# Fitting a helical minibinder to a nucleoside deoxyribosyltransferase

An arginine reaches out from one end of a leucine-rich helical patch on our target, the nucleoside deoxyribosyltransferase of Manhattanvirus drmanhattan. The binder is an 83-residue, three-helix protein. All structures and outcomes here come from computation, and none from experiment.

Target sequence: MRLYLAGPMRGYPRWNFDAFERGASALRSAGFEVASPAETDLANGFDPDAPAELFTREHLISALLRDAELVLHSDGVALMEGWRDSKGAMAERALGRAVGIPVRPVSHWLNDGPTPQEGTNE

Starting binder: MSAALRAVRKHREEAERFLDSFDPEDLIYEAVVIKAFIIILRDELKTAPLSERERRRVEREIERLQRAAEELFRRSEEKEAAQ

Here is the predicted structure of the unmutated complex.
């Protein structure tokens, strides 16, 4: 089961890469495959330690289109802390809902794991 | 109306309430989401058993979304230039 990891990047120290790394590691340890925009950005030459003013409008559009493709090829979306204040994460949540995949906080995915375990009375 | 088309409309209604307050970057985010919606709807045209009338409705929506994305990119450039 592959999850797209969505969370705030802009305005955070080092574009929040440490939080993305921790979130991806936790989800992978729980048995998920993870698509991380932080890992994808690094693979495309992004430097989180570079001055933010070097990040152009064209870089932003390119990165966002790549991220949208990752969401479209995922089985679910995992929302990191702070997602409500991230317009990128809100957009990715909306896209996940539009394709009909589950969109849930990271903590929810970690509690349930890839196979739902808790009994339900409905 | 298809589940995909319904989800697209619901998102657009939510976003449109705040478009006037969007800074140039937020307008880029919304335009990208619209371009992703176009991908979803094009896939529906290829895979779903649509009547001729339903097919035309999805095609019209794709055209509307294409224009909307172009407009949002243009507005983003205008707002940025006005800074």
């Amino acid at each position: 089961m592959r999850l797209y990891l969505a969370g705030p990047m802009r305005g955070y120290p080092r574009w929040n890469f440490d939080a993305f790394e921790r979130g991806a590691s936790a989800l992978r340890s729980a048995g998920f495959e993870v698509a991380s925009p932080a890992e994808t950005d690094l693979a495309n030459g992004f430097d989180p330690d570079a001055p933010a003013e070097l990040f152009t409008r064209e870089h932003l559009i390119s990165a966002l289109l790549r991220d949208a493709e990752l969401v479209l090829h995922s089985d679910g979306v995992a929302l990191m802390e702070g997602w409500r204040d991230s317009k990128g994460a809100m957009a990715e949540r909306a896209l996940g809902r539009a394709v009909g995949i589950p969109v849930r906080p990271v903590s929810h995915w970690l509690n349930d794991g890839p196979t739902p375990q808790e009994g339900t009375n409905e | 109306m298809s589940a995909a088309l319904r989800a697209v409309r619901k998102h657009r209604e939510e976003a449109e309430r705040f478009l006037d307050s969007f800074d140039p970057e937020d307008l880029i985010y919304e335009a990208v989401v619209i371009k992703a919606f176009i991908i979803i709807l094009r896939d529906e045209l290829k895979t779903a058993p649509l009547s001729e009338r339903e097919r035309r409705r999805v095609e019209r929506e794709i055209e509307r979304l294409q224009r909307a994305a172009e407009e949002l990119f243009r507005r983003s450039e205008e707002k940025e230039a006005a800074q």

That arginine is the target's R57, which the binder's helix 3 meets through S76 and E80. Helix 2 lies along the target's hydrophobic patch, from L60 to V99, with acidic residues at its start facing the target's R10 and K87. Helix 1 approaches the target's A94 and A98.

Each candidate makes swaps in the running best, initially the starting binder, and is compared with it. Swapped residues always belong to the binder.

## 1. F37->V + E80->D

The binder bearing F37->V + E80->D is predicted to fall far short of the running best. In helix 2, F37 covers the target's L95 and A98, while in helix 3, E80 forms a salt bridge with target R57. Both replacements have less reach, but the candidate yields no reliable bound structure to show which matters. Neither is kept.

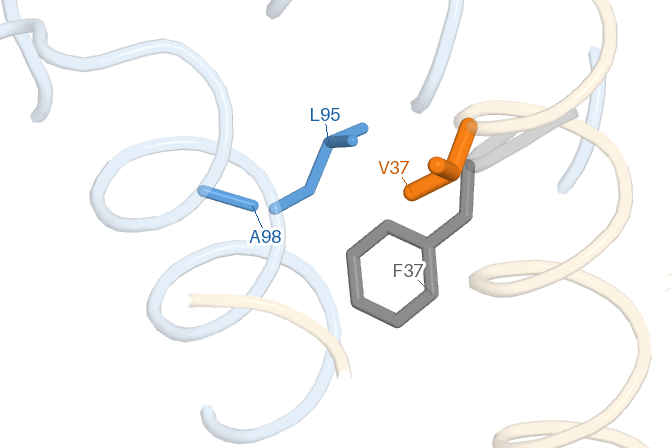
F37->V beside target L95 and A98, with the old side chain gray, the new one orange and target residues blue. Dashes in these pictures mark polar contacts in a single prediction; the text follows the consensus of the predictions, so the two can differ.

## 2. D26->A

Here's what D26->A does in the model: it keeps affinity about the same. D26, early in helix 2, forms a salt bridge with target K87. Alanine loses the charge pairing but still rests against the lysine, so this bridge seems dispensable here. The running best retains D26.

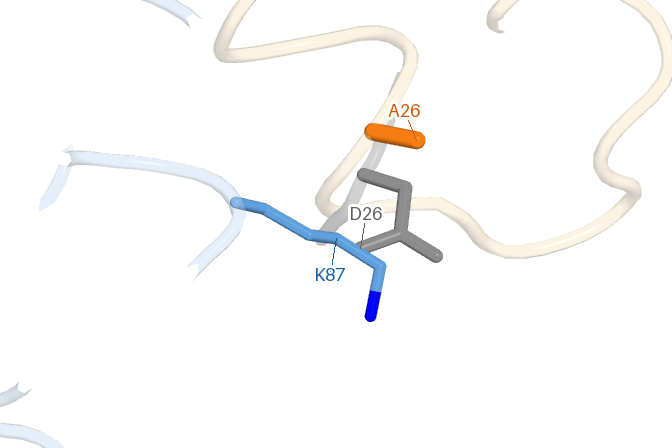
D26->A next to target K87.

## 3. K10->L + Y29->F + F37->I

Swapping in K10->L + Y29->F + F37->I is expected to leave a weaker binder. L10, in helix 1, only grazes target R97 and A98. In helix 2, F29 preserves the tyrosine's contacts with target L60, L64, K87 and G88, but I37 loses the phenylalanine's hold on L95 and A98. That loss is a plausible cause, though it is not isolated. All three are dropped.

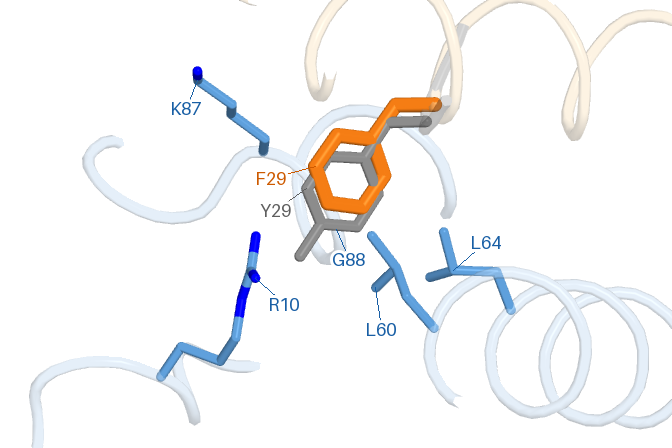
Y29->F among target R10, L60, L64, K87 and G88.

## 4. K10->E + E77->A

For K10->E + E77->A, the computed call is better. The binder's K10 has no lasting target contact, whereas E10 forms a salt bridge with target R97. In helix 3, A77 gives up the glutamate's contact with target R57. Elsewhere, binder D26 gains a bridge to target R10, and helix 1 makes additional contacts. An acid facing an arginine makes chemical sense, but neither swap can claim the gain alone. Both enter the running best.

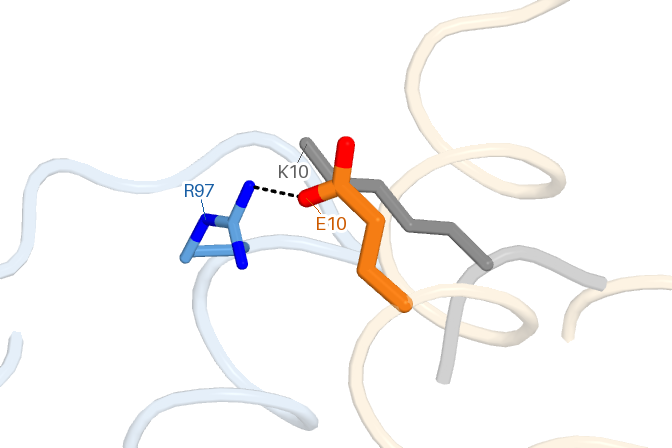
K10->E opposite target R97.

## 5. D26->Q + I28->Q

The thing to know about D26->Q + I28->Q is that the pair weakens the predicted interaction. Q26 still touches target K87 but loses the bridge to R10. Just along helix 2, I28 nestles against target R57 and I61, which Q28 merely brushes. A polar amide probably suits that greasy spot poorly, although the lost charge may also contribute. Neither stays.

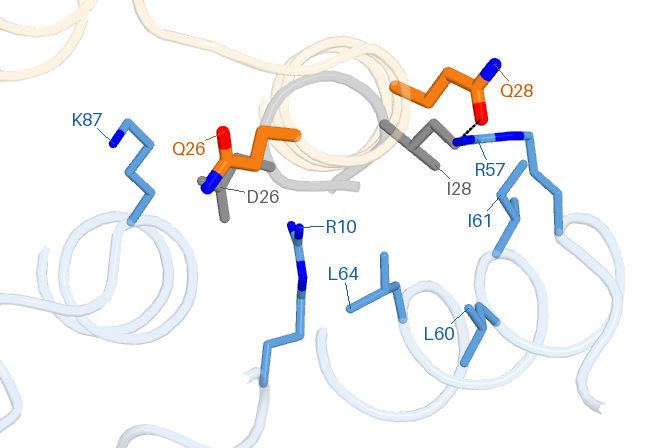
I28->Q and D26->Q near target R10, R57, I61 and K87.

## 6. I28->L + V32->L + F37->E

Together, I28->L + V32->L + F37->E seem to diminish predicted affinity sharply. These helix 2 positions contact target R57 and I61, L64 and L65, and A94, L95 and A98, respectively. No dependable complex emerges after the swaps. Putting a charge against nonpolar surface at 37 is an obvious suspect, but the leucines also alter shape. The candidate is discarded.

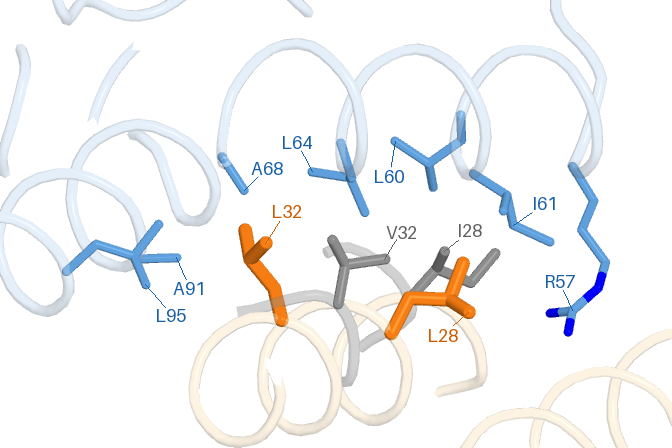
I28->L and V32->L near target R57, L60, I61 and L64.

## 7. I28->H

The binder bearing I28->H does far worse than the running best in the model. Histidine keeps neither of isoleucine's contacts with target R57 and I61. The whole binder shifts, and its E25 loses the salt bridge to target R10. This lone swap suggests, consistent with the earlier glutamine, that the spot favors a well-fitted aliphatic side chain. I28 stays.

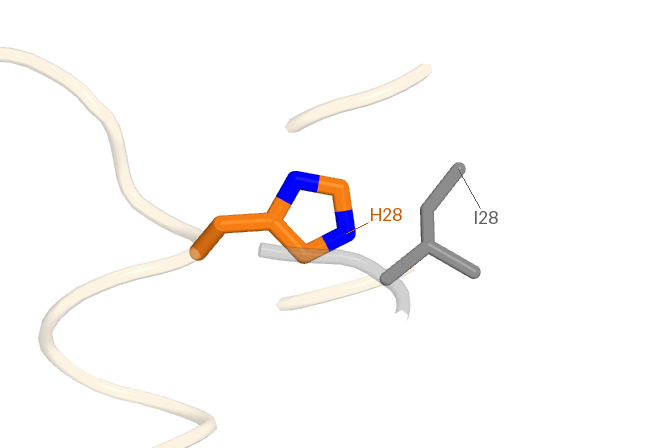
I28->H, with the old binder laid onto the new pose and no target residue near enough to draw.

## 8. F22->L + D23->A

What F22->L + D23->A does to predicted affinity is lower it greatly. Both sit in the loop before helix 2, where F22 leans on target K87 and D23 pairs with target R10. Neither replacement holds a contact, and helix 1 loses its grip on target R97 and A98. The loop may help orient the binder, though the two swaps cannot be separated. Both are rejected.

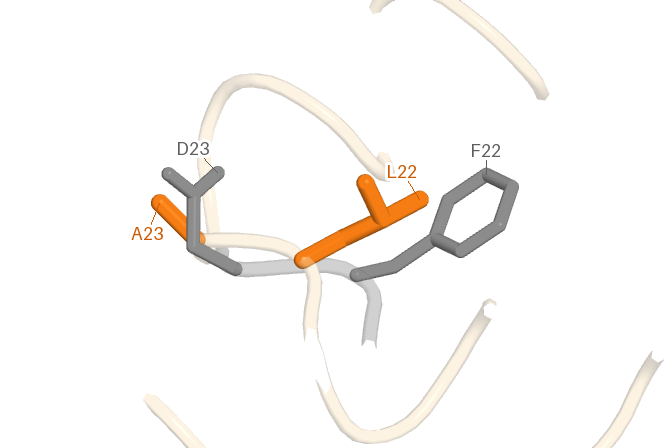
F22->L and D23->A, with the old binder overlaid on the new pose and no target residue within drawing range.

## 9. A36->G

Swapping in A36->G should leave a stronger binder, according to the prediction. In mid-helix 2, A36 presses against target L95, while glycine only skims L72 and L95. Binder D23 and D26 now both bridge to target K87, and Y29 touches it too, although E10 loses target R97. Glycine usually costs helix stability, but removing the methyl may let this helix settle more favorably. G36 joins the running best.

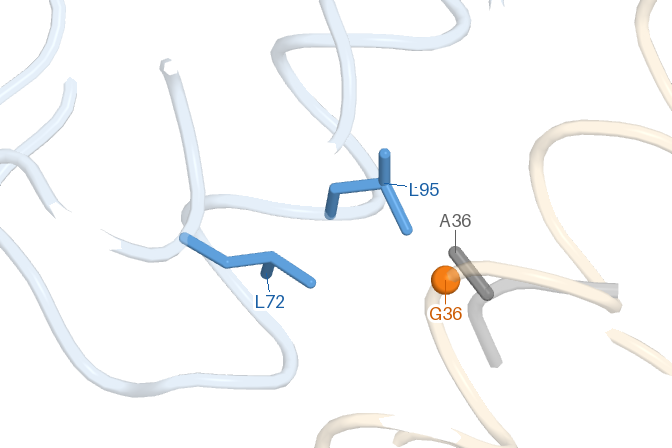
A36->G facing target L72 and L95.

## 10. V32->F + K35->E

The predicted verdict on V32->F + K35->E is much worse. In helix 2, V32 touches target L64 and L65, but the larger phenylalanine keeps only L65. E35 loses the lysine's contact with that same leucine, and both binder bridges to target K87 disappear. The ring may be too bulky, or the acid unwelcome near target E69. Neither swap is retained.

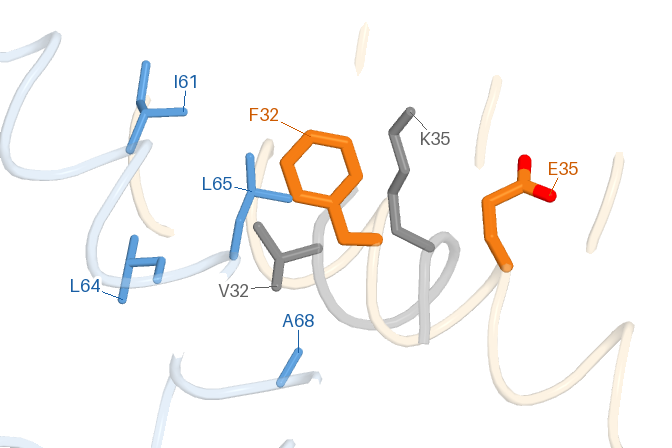
V32->F and K35->E near target I61, L64, L65 and A68.

## 11. D23->N + E25->D + S76->D

The main point about D23->N + E25->D + S76->D is that the modelled interaction weakens severely. Neutral N23 loses the loop's bridge to target K87. The shorter D25 gives up target R10 and L60, only grazing R57. In helix 3, D76 upgrades serine's hydrogen bond with target R57 to a salt bridge, which apparently cannot offset the losses. The running best stands.

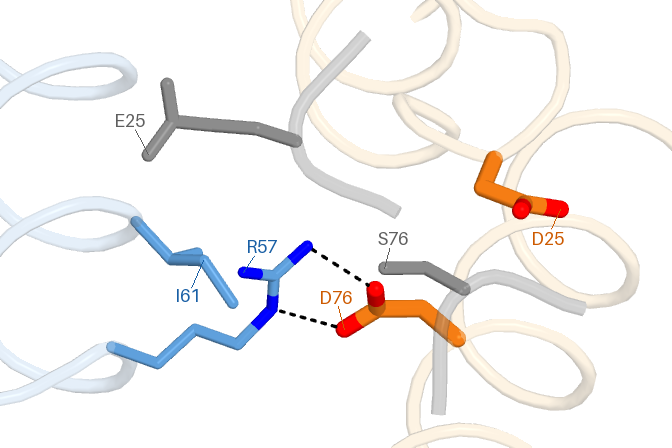
E25->D and S76->D near target R57 and I61, with the old binder laid onto the new pose.

## 12. D23->S + D43->R + E54->D

In the model, D23->S + D43->R + E54->D seems to reduce affinity. R43, late in helix 2, gains a hydrogen bond to the backbone of target L72, while position 54 in helix 3 remains out of contact. S23 loses target K87, and the bridges from binder E25 and D26 vanish too. Disrupting this acidic cluster probably outweighs the new bond. None is carried forward.

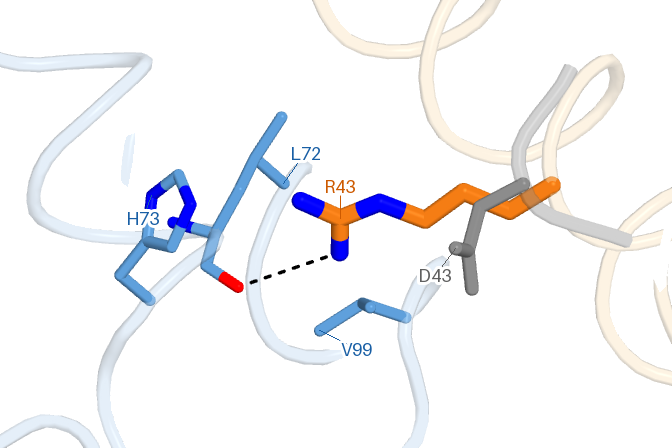
D43->R beside target L72, H73 and V99.

## 13. D23->K

The binder bearing D23->K is predicted to underperform the running best. Lysine abandons the bridge to target K87 and only brushes R10. Binder D26 and Y29 also lose K87, although E10 regains target R97. This single swap supports what the alanine, asparagine and serine candidates suggest: the loop benefits from an acid facing the target's positive charges. D23 stays.

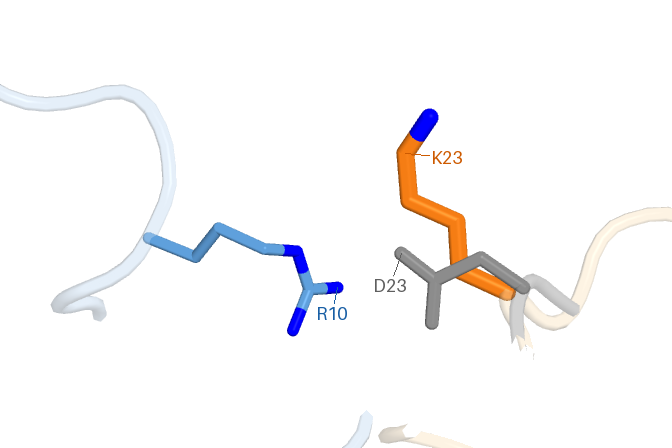
D23->K near target R10, with the old binder superimposed on the new pose.

## 14. G36->A + A77->E

Here's the effect of G36->A + A77->E: it lowers computed affinity. Both swaps restore starting residues. A36 again meets target L95, while E77, like the alanine, hardly reaches target R57. Binder D23 and D26 lose their bridges to target K87, mirroring candidate 9 and fitting the idea that position 36 influences how the helix sits. G36 and A77 remain.

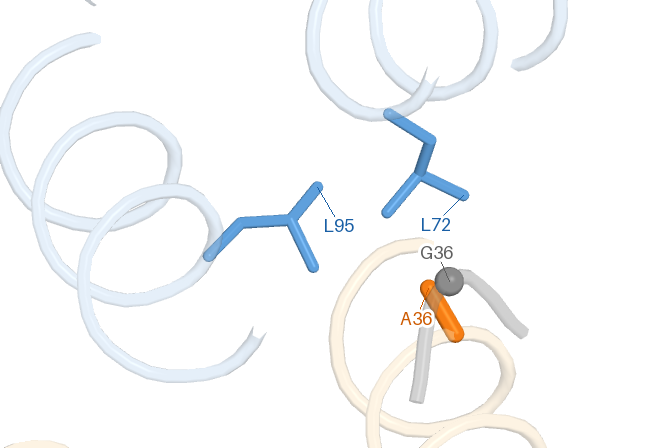
G36->A opposite target L72 and L95.

## 15. F37->V

Swapping in F37->V alone is expected to give a much weaker binder. Phenylalanine lies firmly against target L95 and A98, which valine scarcely reaches. This isolates a swap from candidate 1 and agrees with the isoleucine and glutamate candidates. A large nonpolar side chain appears necessary to span this gap, so F37 is kept.

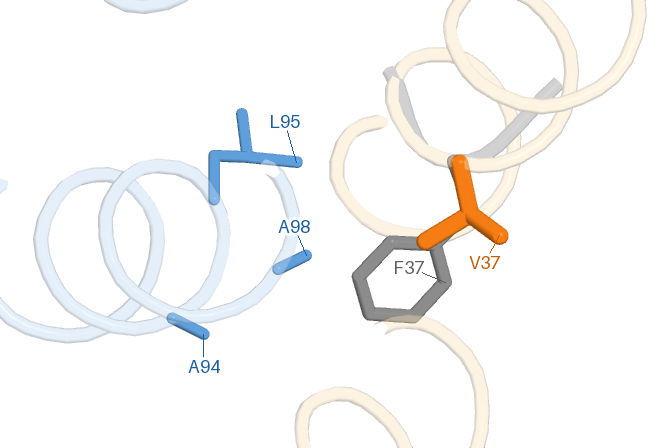
F37->V beside target A94, L95 and A98.

## 16. G36->Y

For G36->Y, the model's call is far worse. Where glycine makes only glancing contact, tyrosine touches target A68, A91 and L95 and hydrogen-bonds to the backbone of L64. However, binder V32 loses target L65, F37 loses L95, and D23 loses K87. The ring probably acts as a wedge, gaining contacts at its neighbors' expense. G36 stays.

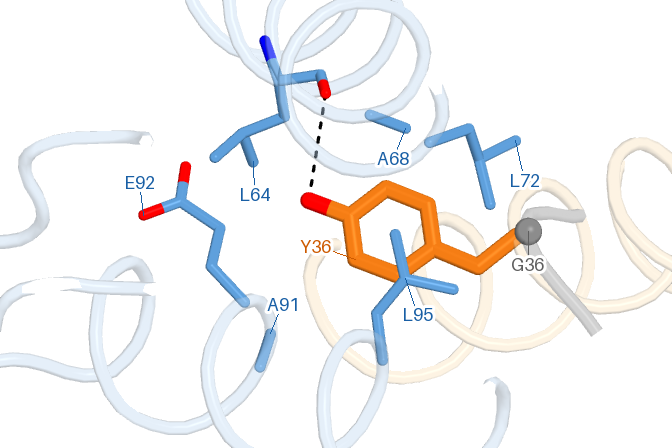
G36->Y among target L64, A68, L72, A91 and L95.

## 17. A4->K + F18->K + R42->K

The thing to know about A4->K + F18->K + R42->K is that the trio strengthens the predicted interaction. In helix 1, A4 just grazes target A98, whereas K4 rests against V99, plausibly through its hydrocarbon stem. Position 18 in helix 1 and position 42 in helix 2 have no lasting target contact before or after, so contacts cannot explain any part they play. All three are kept, with the credit unassigned.

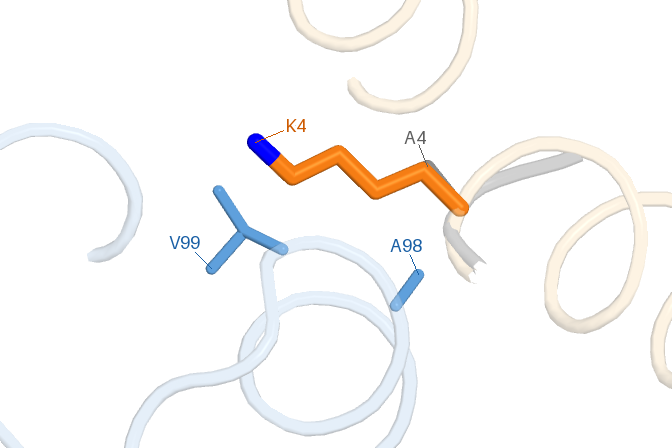
A4->K near target A98 and V99.

## What this target wants from a binder

Candidate 17 is the best overall, carrying A4->K + K10->E + F18->K + A36->G + R42->K + E77->A. Its interface is confidently modelled, and it is predicted to bind far better than the start.

Final binder: MSAKLRAVREHREEAERKLDSFDPEDLIYEAVVIKGFIIILKDELKTAPLSERERRRVEREIERLQRAAEELFRRSAEKEAAQ

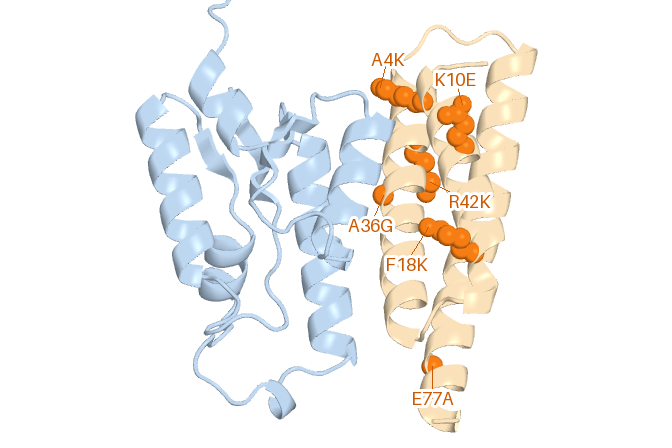
The final complex, with the target pale blue, the binder pale orange and side chains changed from the start as orange spheres.

The predictions favor a closely fitted nonpolar face on the binder's helix 2. I28 supplies an aliphatic side chain for target L60 and I61, V32 a compact one for L64 and L65, and F37 a large ring for L95 and A98. Position 36 does best with glycine. Binder Y29, V33, I39 and I40 complete this face, though none is varied alone.

At the edges, the predictions favor acids facing the target's positive charges, with binder D23 at target K87 and E25 at R10. Binder D26 also pairs with K87 but seems dispensable in the starting design. Binder S76 and E80 provide polar partners for target R57.

The changes to avoid, by these predictions, are polar residues at binder position 28, smaller side chains at 37, bulk at 36 and probably 32, and loss of the acid at 23. A new hydrogen bond or salt bridge is unlikely to help if the surrounding contacts are lost along the way.